The target was Protease synthase and sporulation negative regulatory protein PAI 1, from Micromonosporaceae.

Target sequence: MDADRIAEICTAAYRAAYRELLPPGYIERTAGICFGAARVARQVPADPPRWFGYQVAEEGDRLVGAAGGGLTRPGIGELHLIYLDPAERGRGLGTLLLDRVIAQIREAGGTEVWLSVFLGDGPGIGFYRSRGFQPMATVQADLSREDDHIRSLRMRRALR

Starting minibinder sequence: MTPEEKLREIGKSEWAREEYPDEDFDAALLVFQDLRGPDRRYVAEKLAELELTDEDFYELEAFKEEHREEFVALIREGVEEAR

Here is the predicted structure of the unmutated complex.
Amino acid sequence: MDADRIAEICTAAYRAAYRELLPPGYIERTAGICFGAARVARQVPADPPRWFGYQVAEEGDRLVGAAGGGLTRPGIGELHLIYLDPAERGRGLGTLLLDRVIAQIREAGGTEVWLSVFLGDGPGIGFYRSRGFQPMATVQADLSREDDHIRSLRMRRALR
Amino acid sequence: MTPEEKLREIGKSEWAREEYPDEDFDAALLVFQDLRGPDRRYVAEKLAELELTDEDFYELEAFKEEHREEFVALIREGVEEAR
């Protein structure tokens, strides 16, 4: 599994998805932290049930998307990330990646799945709602300060 | 140990000082951003002397979610105390 390719795709997808929603400085800082090559390389090995490693989508032999999740507590799953090469959107690959992670969570005994998505008119909320996720709470966005005023929506899907 | 005591001890670790120099304290949240999953093994290995259990990580995740400012401040106190 190529950690550098995963880092590149996640960075590009993150920038493309949120360029018009989030401050540019926040995007660049958090992309550098979240998708730094060393951090992604540490995450390539799985640590079940807490982290199932990366699920990847490929076109031929080119990596075009990545996702990952696990259980945060017994019975409670989290989709930690899902990113897709912007050029590959609209082909069902996002749904494929999501379904693979949800299957891993269900097989590990998860009965519900949670995720965070930036609050606002971005690309993610509609995708998750169409896949059975419901909004539950608004929280301060990860890696933000209170004064940044960046919020995320916690969403949940029951798996029974 | 209480979650507060654990956070100060984490901050005293050589790993915390190496990973998060003074100027970049906000990046400390990254290490513990994913206590729920993707970085947990790495964090547990780096903090092996603290003998943190799965239950300890669940408690620290809950503390971070409910008390973010205090979470960061306690780690910072440990880092500064160890200097």

All structures and changes in binding described here were computed predictions, and none was checked by experiment.

The first mutant was D26L+D39H+R40E. Binder loop residues D26 and D39 had formed salt bridges with target R145 and R39, respectively, and D39 also hydrogen-bonded to target Q43. R40, in binder helix 4, lay against the like-charged target R50. The predicted effect was strongly negative, and the binder could no longer be placed reliably. Removing acidic partners of target arginines was a plausible cause, though no substitution could be singled out.

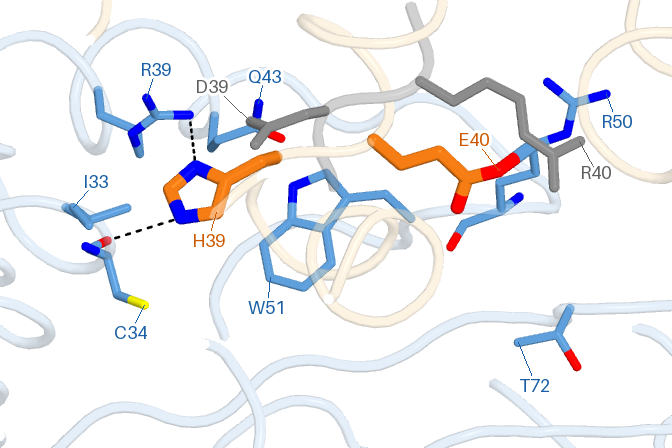
D39H and R40E near target R39, Q43 and R50, with old side chains gray, new ones orange and target residues blue. Only one of the repeated predictions is pictured each time, with dashes for its possible hydrogen bonds; some don't hold up in repeat predictions, and the text doesn't count them.

Y58D replaced a helix 5 tyrosine that rested on target T72, R73 and P74. This mutant was more likely to bind, by the model, and became the best design so far. D58 formed a salt bridge with target R50, suggesting that an acid suited this basic patch. Elsewhere, binder F25 met target R29 and I33, and binder D34 paired with target R42, while binder R36 left target T72.

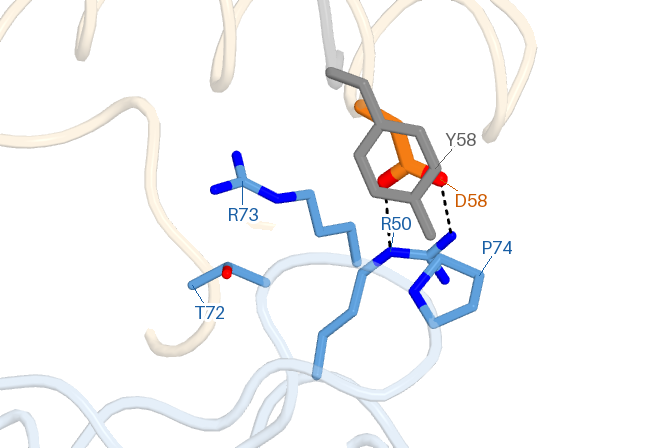
Y58D with target R50, T72, R73 and P74.

In helix 4, R41M removed an arginine that hydrogen-bonded to the backbone of target A46. It was predicted to destabilize the complex greatly and was dropped. Methionine touched target D47 but could not donate a side-chain hydrogen bond, which probably mattered. Salt bridges from binder D34 and E65 to target R42 and R154 also disappeared.

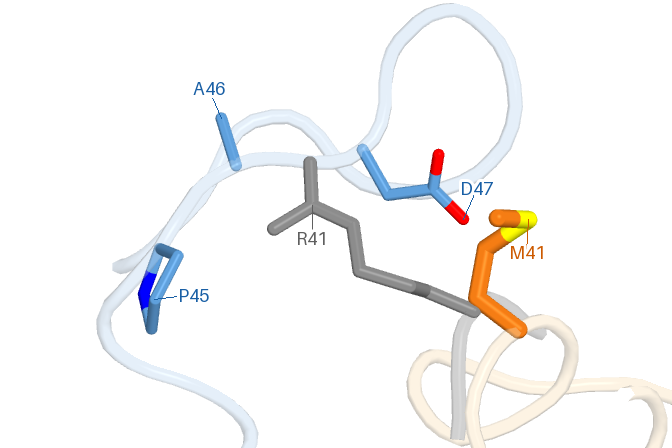
R41M with target P45, A46 and D47.

D24L changed a binder loop residue whose backbone hydrogen-bonded to target R145. By the model, the mutant was far less likely to bind, and no dependable arrangement of the complex emerged. Leucine retained the same backbone atoms, so the aspartate may have contributed through its charge or by shaping the loop.

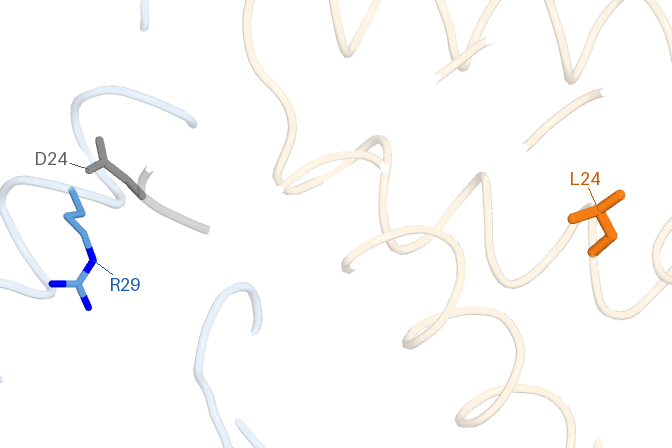
D24L laid onto the earlier design's pose, with target R29.

R40W exchanged the binder arginine beside target R50 for tryptophan. The predicted effect was neutral, and the substitution was not kept. W40 lay against target D47 and R50, but binder D34 lost its salt bridge to target R42, and binder D39 its hydrogen bond to target Q43. Gains and losses may have cancelled.

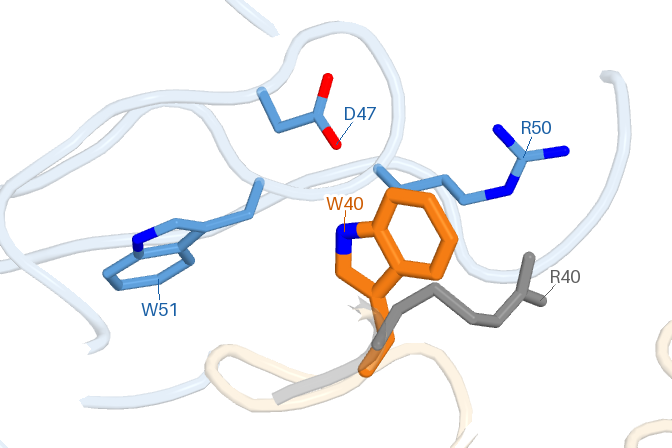
R40W with target D47, R50 and W51.

In helix 6, R68V replaced the salt-bridge partner of target D142. The predicted effect was negative, so R68 stayed. Valine found no lasting contact, probably being too short to reach this target loop and having no charge to attract it.

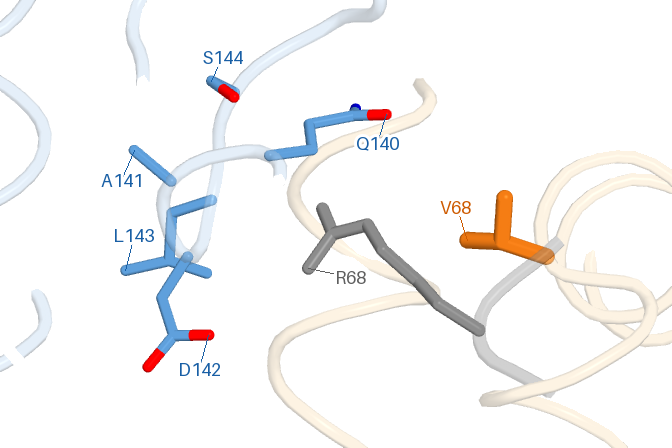
R68V beside target residues Q140 to S144.

L29E+G37H+R68Q altered the same arginine along with binder L29, in helix 3, which grazed target L143 to R145, and loop residue G37, which grazed target R50, W51 and H80. The combination was predicted to destabilize the complex severely. Although E29 settled against target L143 and H37 against target R50, Q68 only brushed its surroundings, and binder E65 parted from target R154. The lost salt bridges may have outweighed the added packing.

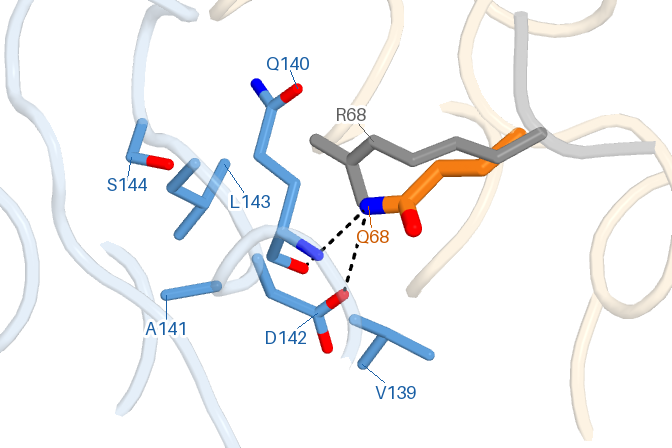
R68Q beside target residues V139 to S144.

Next came F25P+R36I+D54E. Binder loop residue F25 had leaned on target R29 and I33, R36 in helix 3 had skimmed target Q43 and H80, and D54 in helix 5 had paired with target R50. The predicted effect was positive, making this the best design so far. I36 contacted target D142, E54 kept the salt bridge, and P25 had no steady partner. Binder D26 paired with target R29, and both D26 and L29 settled against target R145. Removing an arginine facing a basic surface may have helped, but no substitution was tested alone.

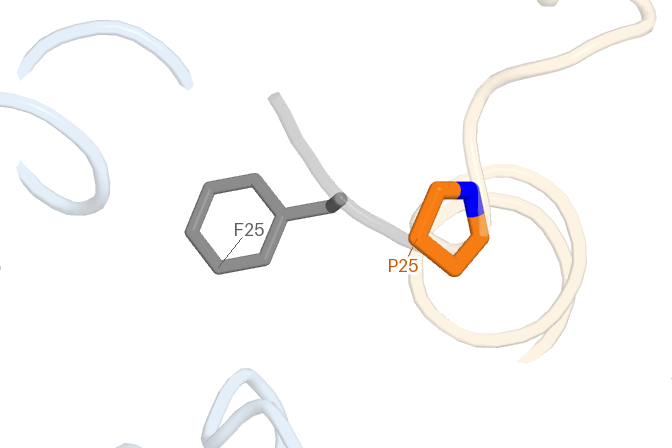
F25P, with the old binder laid onto the new pose and no target residue near enough to draw.

D34E+E54D lengthened the helix 3 acid paired with target R39 and restored the original acid opposite target R50. The pair was predicted to stabilize the complex and was carried forward. E34 lay along target R39 and formed salt bridges with both R39 and R42, while D54 still paired with R50. Glutamate's longer reach was a likely explanation, although the reversion could also have contributed.

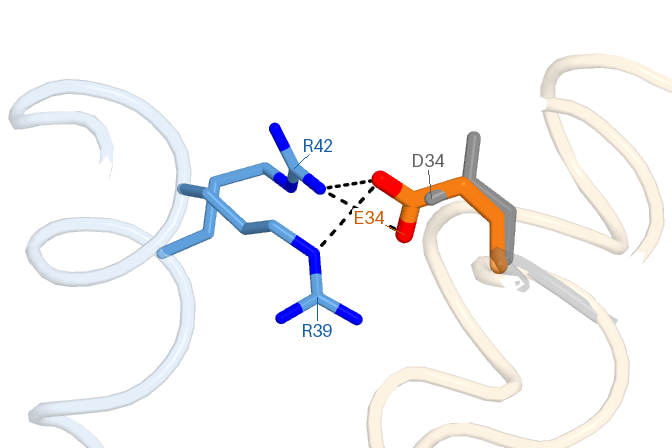
D34E with target R39 and R42.

Y42F removed the hydroxyl from a helix 4 tyrosine lying against target R42. The mutant was about as likely to bind, by the model, and was not adopted. Phenylalanine made the same contact, suggesting that the ring sufficed.

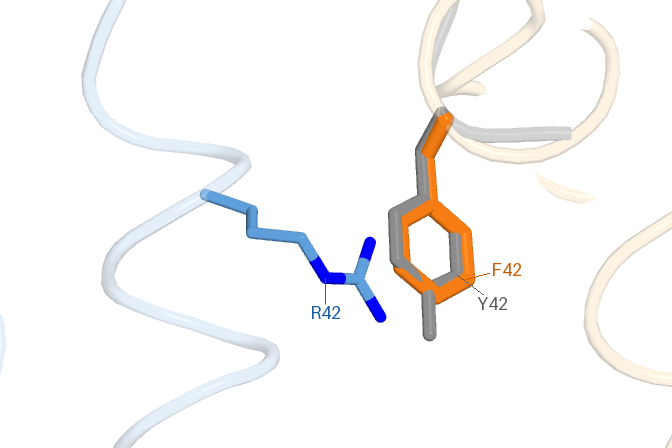
Y42F with target R42.

D24E+P38V+Y42L changed that tyrosine again, along with binder D24, now salt-bridged to target R145, and loop residue P38, nestled against target Q43, W51 and H80. The predicted effect was strongly negative, with no trustworthy placement of the binder. Losing the rigid proline, losing the aromatic ring or lengthening the acid could each have been responsible.

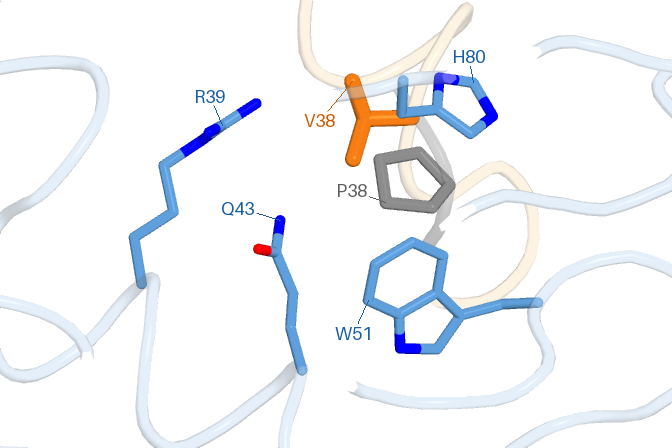
P38V laid onto the earlier design's pose, with target R39, Q43, W51 and H80.

R40F+K64R altered binder residues near like charges. R40 touched target R50 and hydrogen-bonded to the backbone of target T72, while K64, in helix 5, sat near target R154. The model made this mutant much less likely to bind. F40 stayed against R50 without the hydrogen bond, and R64 paired with target D142, but binder I36 lost D142 and binder D54 lost its bridge to R50. Other salt bridges appeared, so the contacts did not readily explain so large a decline.

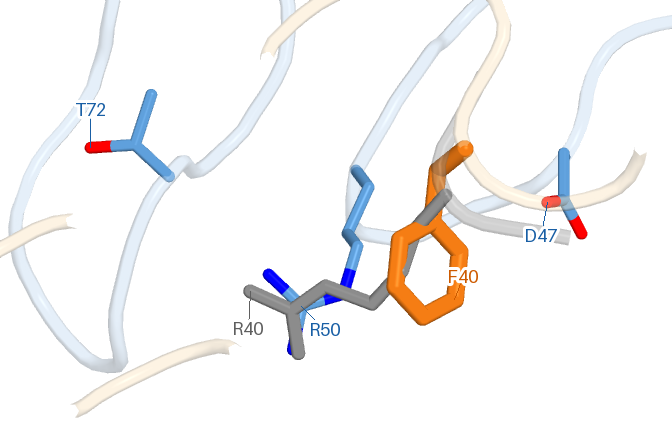
R40F with target D47, R50 and T72.

In D24E+R41H+D54W, the original binder residues had formed salt bridges with target R145, D47 and R50, respectively. These substitutions were predicted to destabilize the complex greatly, and its geometry became uncertain. Tryptophan and a mostly neutral histidine probably could not replace the charge pairs, though D24E may have shared the blame.

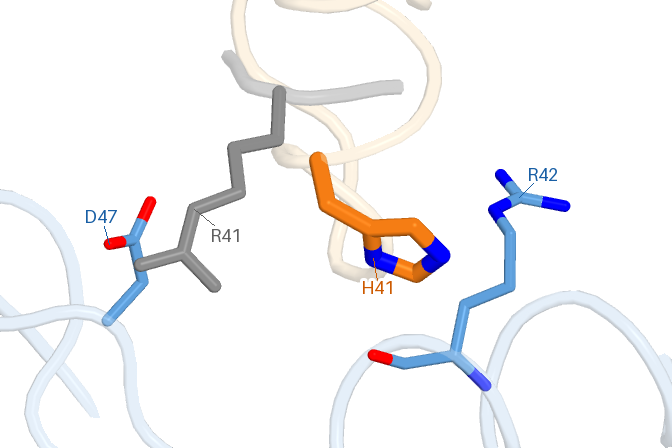
R41H laid onto the earlier design's pose, with target R42 and D47.

Q33W enlarged a helix 3 residue that touched target L143. Predicted binding was essentially unchanged, and glutamine was retained. Tryptophan spread across target C34, R39, D142 and L143, but binder E34 and R41 lost their packing against target R39 and D47, perhaps offsetting the gain.

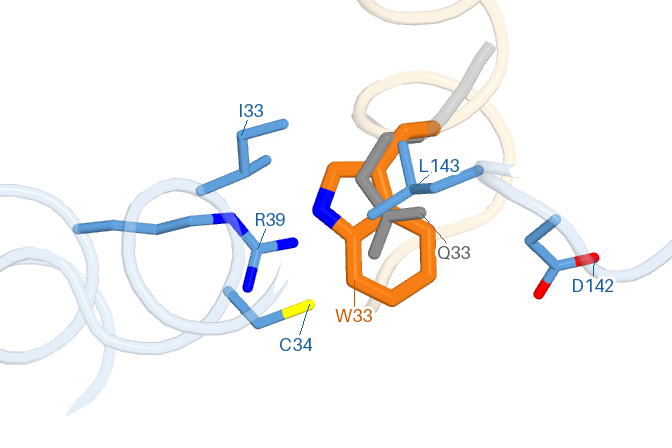
Q33W with target C34, R39, D142 and L143.

R41P replaced the binder arginine that lay against target D47 and formed a salt bridge with it. The mutant was less likely to bind, by the model. Proline still touched D47 but, like methionine earlier, lacked the charge and hydrogen-bond donors that this position seemed to need.

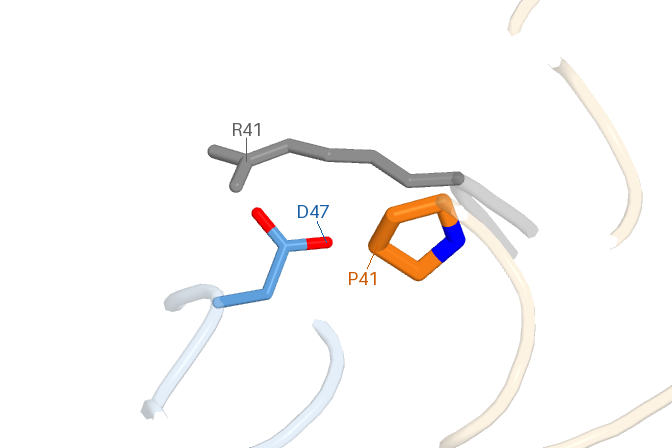
R41P with target D47.

Q33H+A62W+E69Q spanned binder helices 3, 5 and 6, where Q33 touched target L143, A62 touched target R73, and E69 paired with target R151. A large negative effect was predicted. H33 gained hydrogen bonds to target R39 and D142, and W62 remained on R73, but Q69 lost the salt bridge, and binder E34, I36 and E65 lost packing contacts. Either the missing charge or the added bulk may have disturbed the fit.

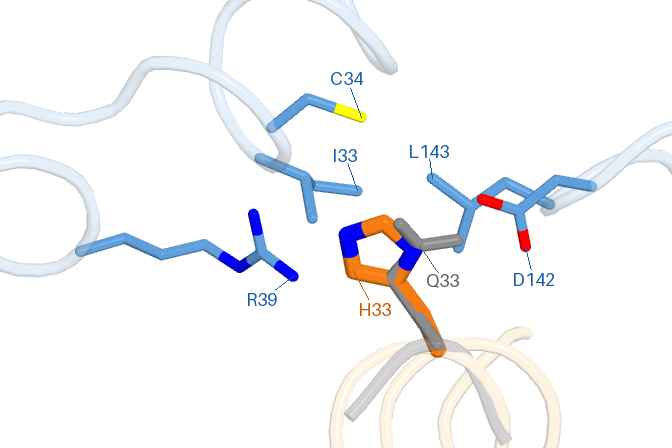
Q33H with target R39, D142 and L143.

L29T+K64D+E65K changed binder L29, which rested on target L143 and R145, and reversed neighboring charges in helix 5. There, K64 sat near target R154, while E65 paired with R154 and lay against target W114. The mutant was predicted to destabilize the complex severely, and no reliable binding mode was found. A lysine in place of R154's acidic partner was a plausible cause, but its effect could not be separated from the others.

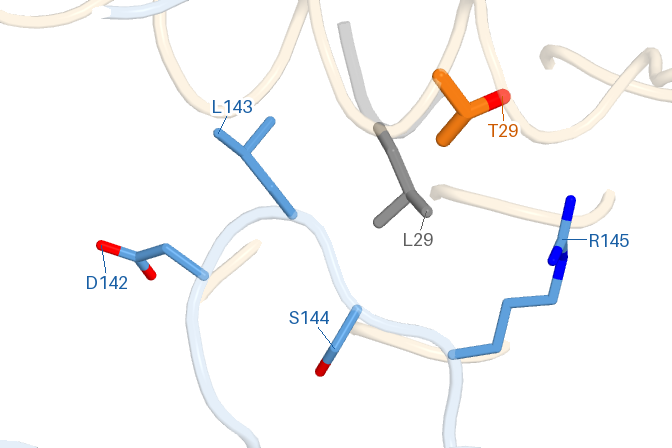
L29T with target D142, L143, S144 and R145.

The best design overall came from the D34E+E54D step and differed from the start by F25P+D34E+R36I+Y58D. By the model, it was far more likely to bind than the starting design, and its interface was predicted with confidence. Some contacts had shifted along the way: binder P25 now lay against target R29, I33 and R145, and binder D58 rested on target R73 instead of pairing with R50.

Final sequence: MTPEEKLREIGKSEWAREEYPDEDPDAALLVFQELIGPDRRYVAEKLAELELTDEDFDELEAFKEEHREEFVALIREGVEEAR

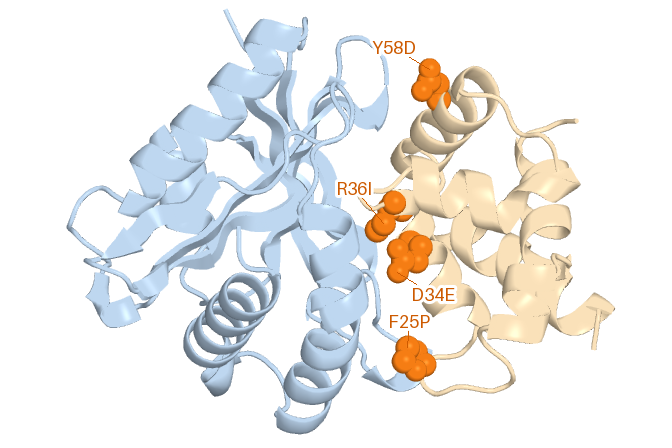
The final complex, with the target pale blue, the binder pale orange and side chains that differ from the start as orange spheres.

Taken together, the predictions favored a binder that met this arginine-rich surface with well-placed acids: D24 opposite target R145, E34 opposite R39 and R42, D39 opposite R42, D54 opposite R50, E65 opposite R154 and E69 opposite R151. Of these, only D24 was tested alone. Aspartate was also preferred to tyrosine at binder position 58. The target's own acids called for the opposite charge, and single substitutions supported keeping binder R41 near target D47 and binder R68 near target D142.

Around these charge pairs, the favored design used nonpolar side chains at binder positions 25, 29, 36 and 38, although their separate contributions remained unresolved. Tyrosine or phenylalanine served about equally at 42, and tryptophan at 33 or 40 brought no net benefit. The predictions argued against putting nonpolar residues at 24, 41 or 68, and against trading an established salt bridge for extra packing.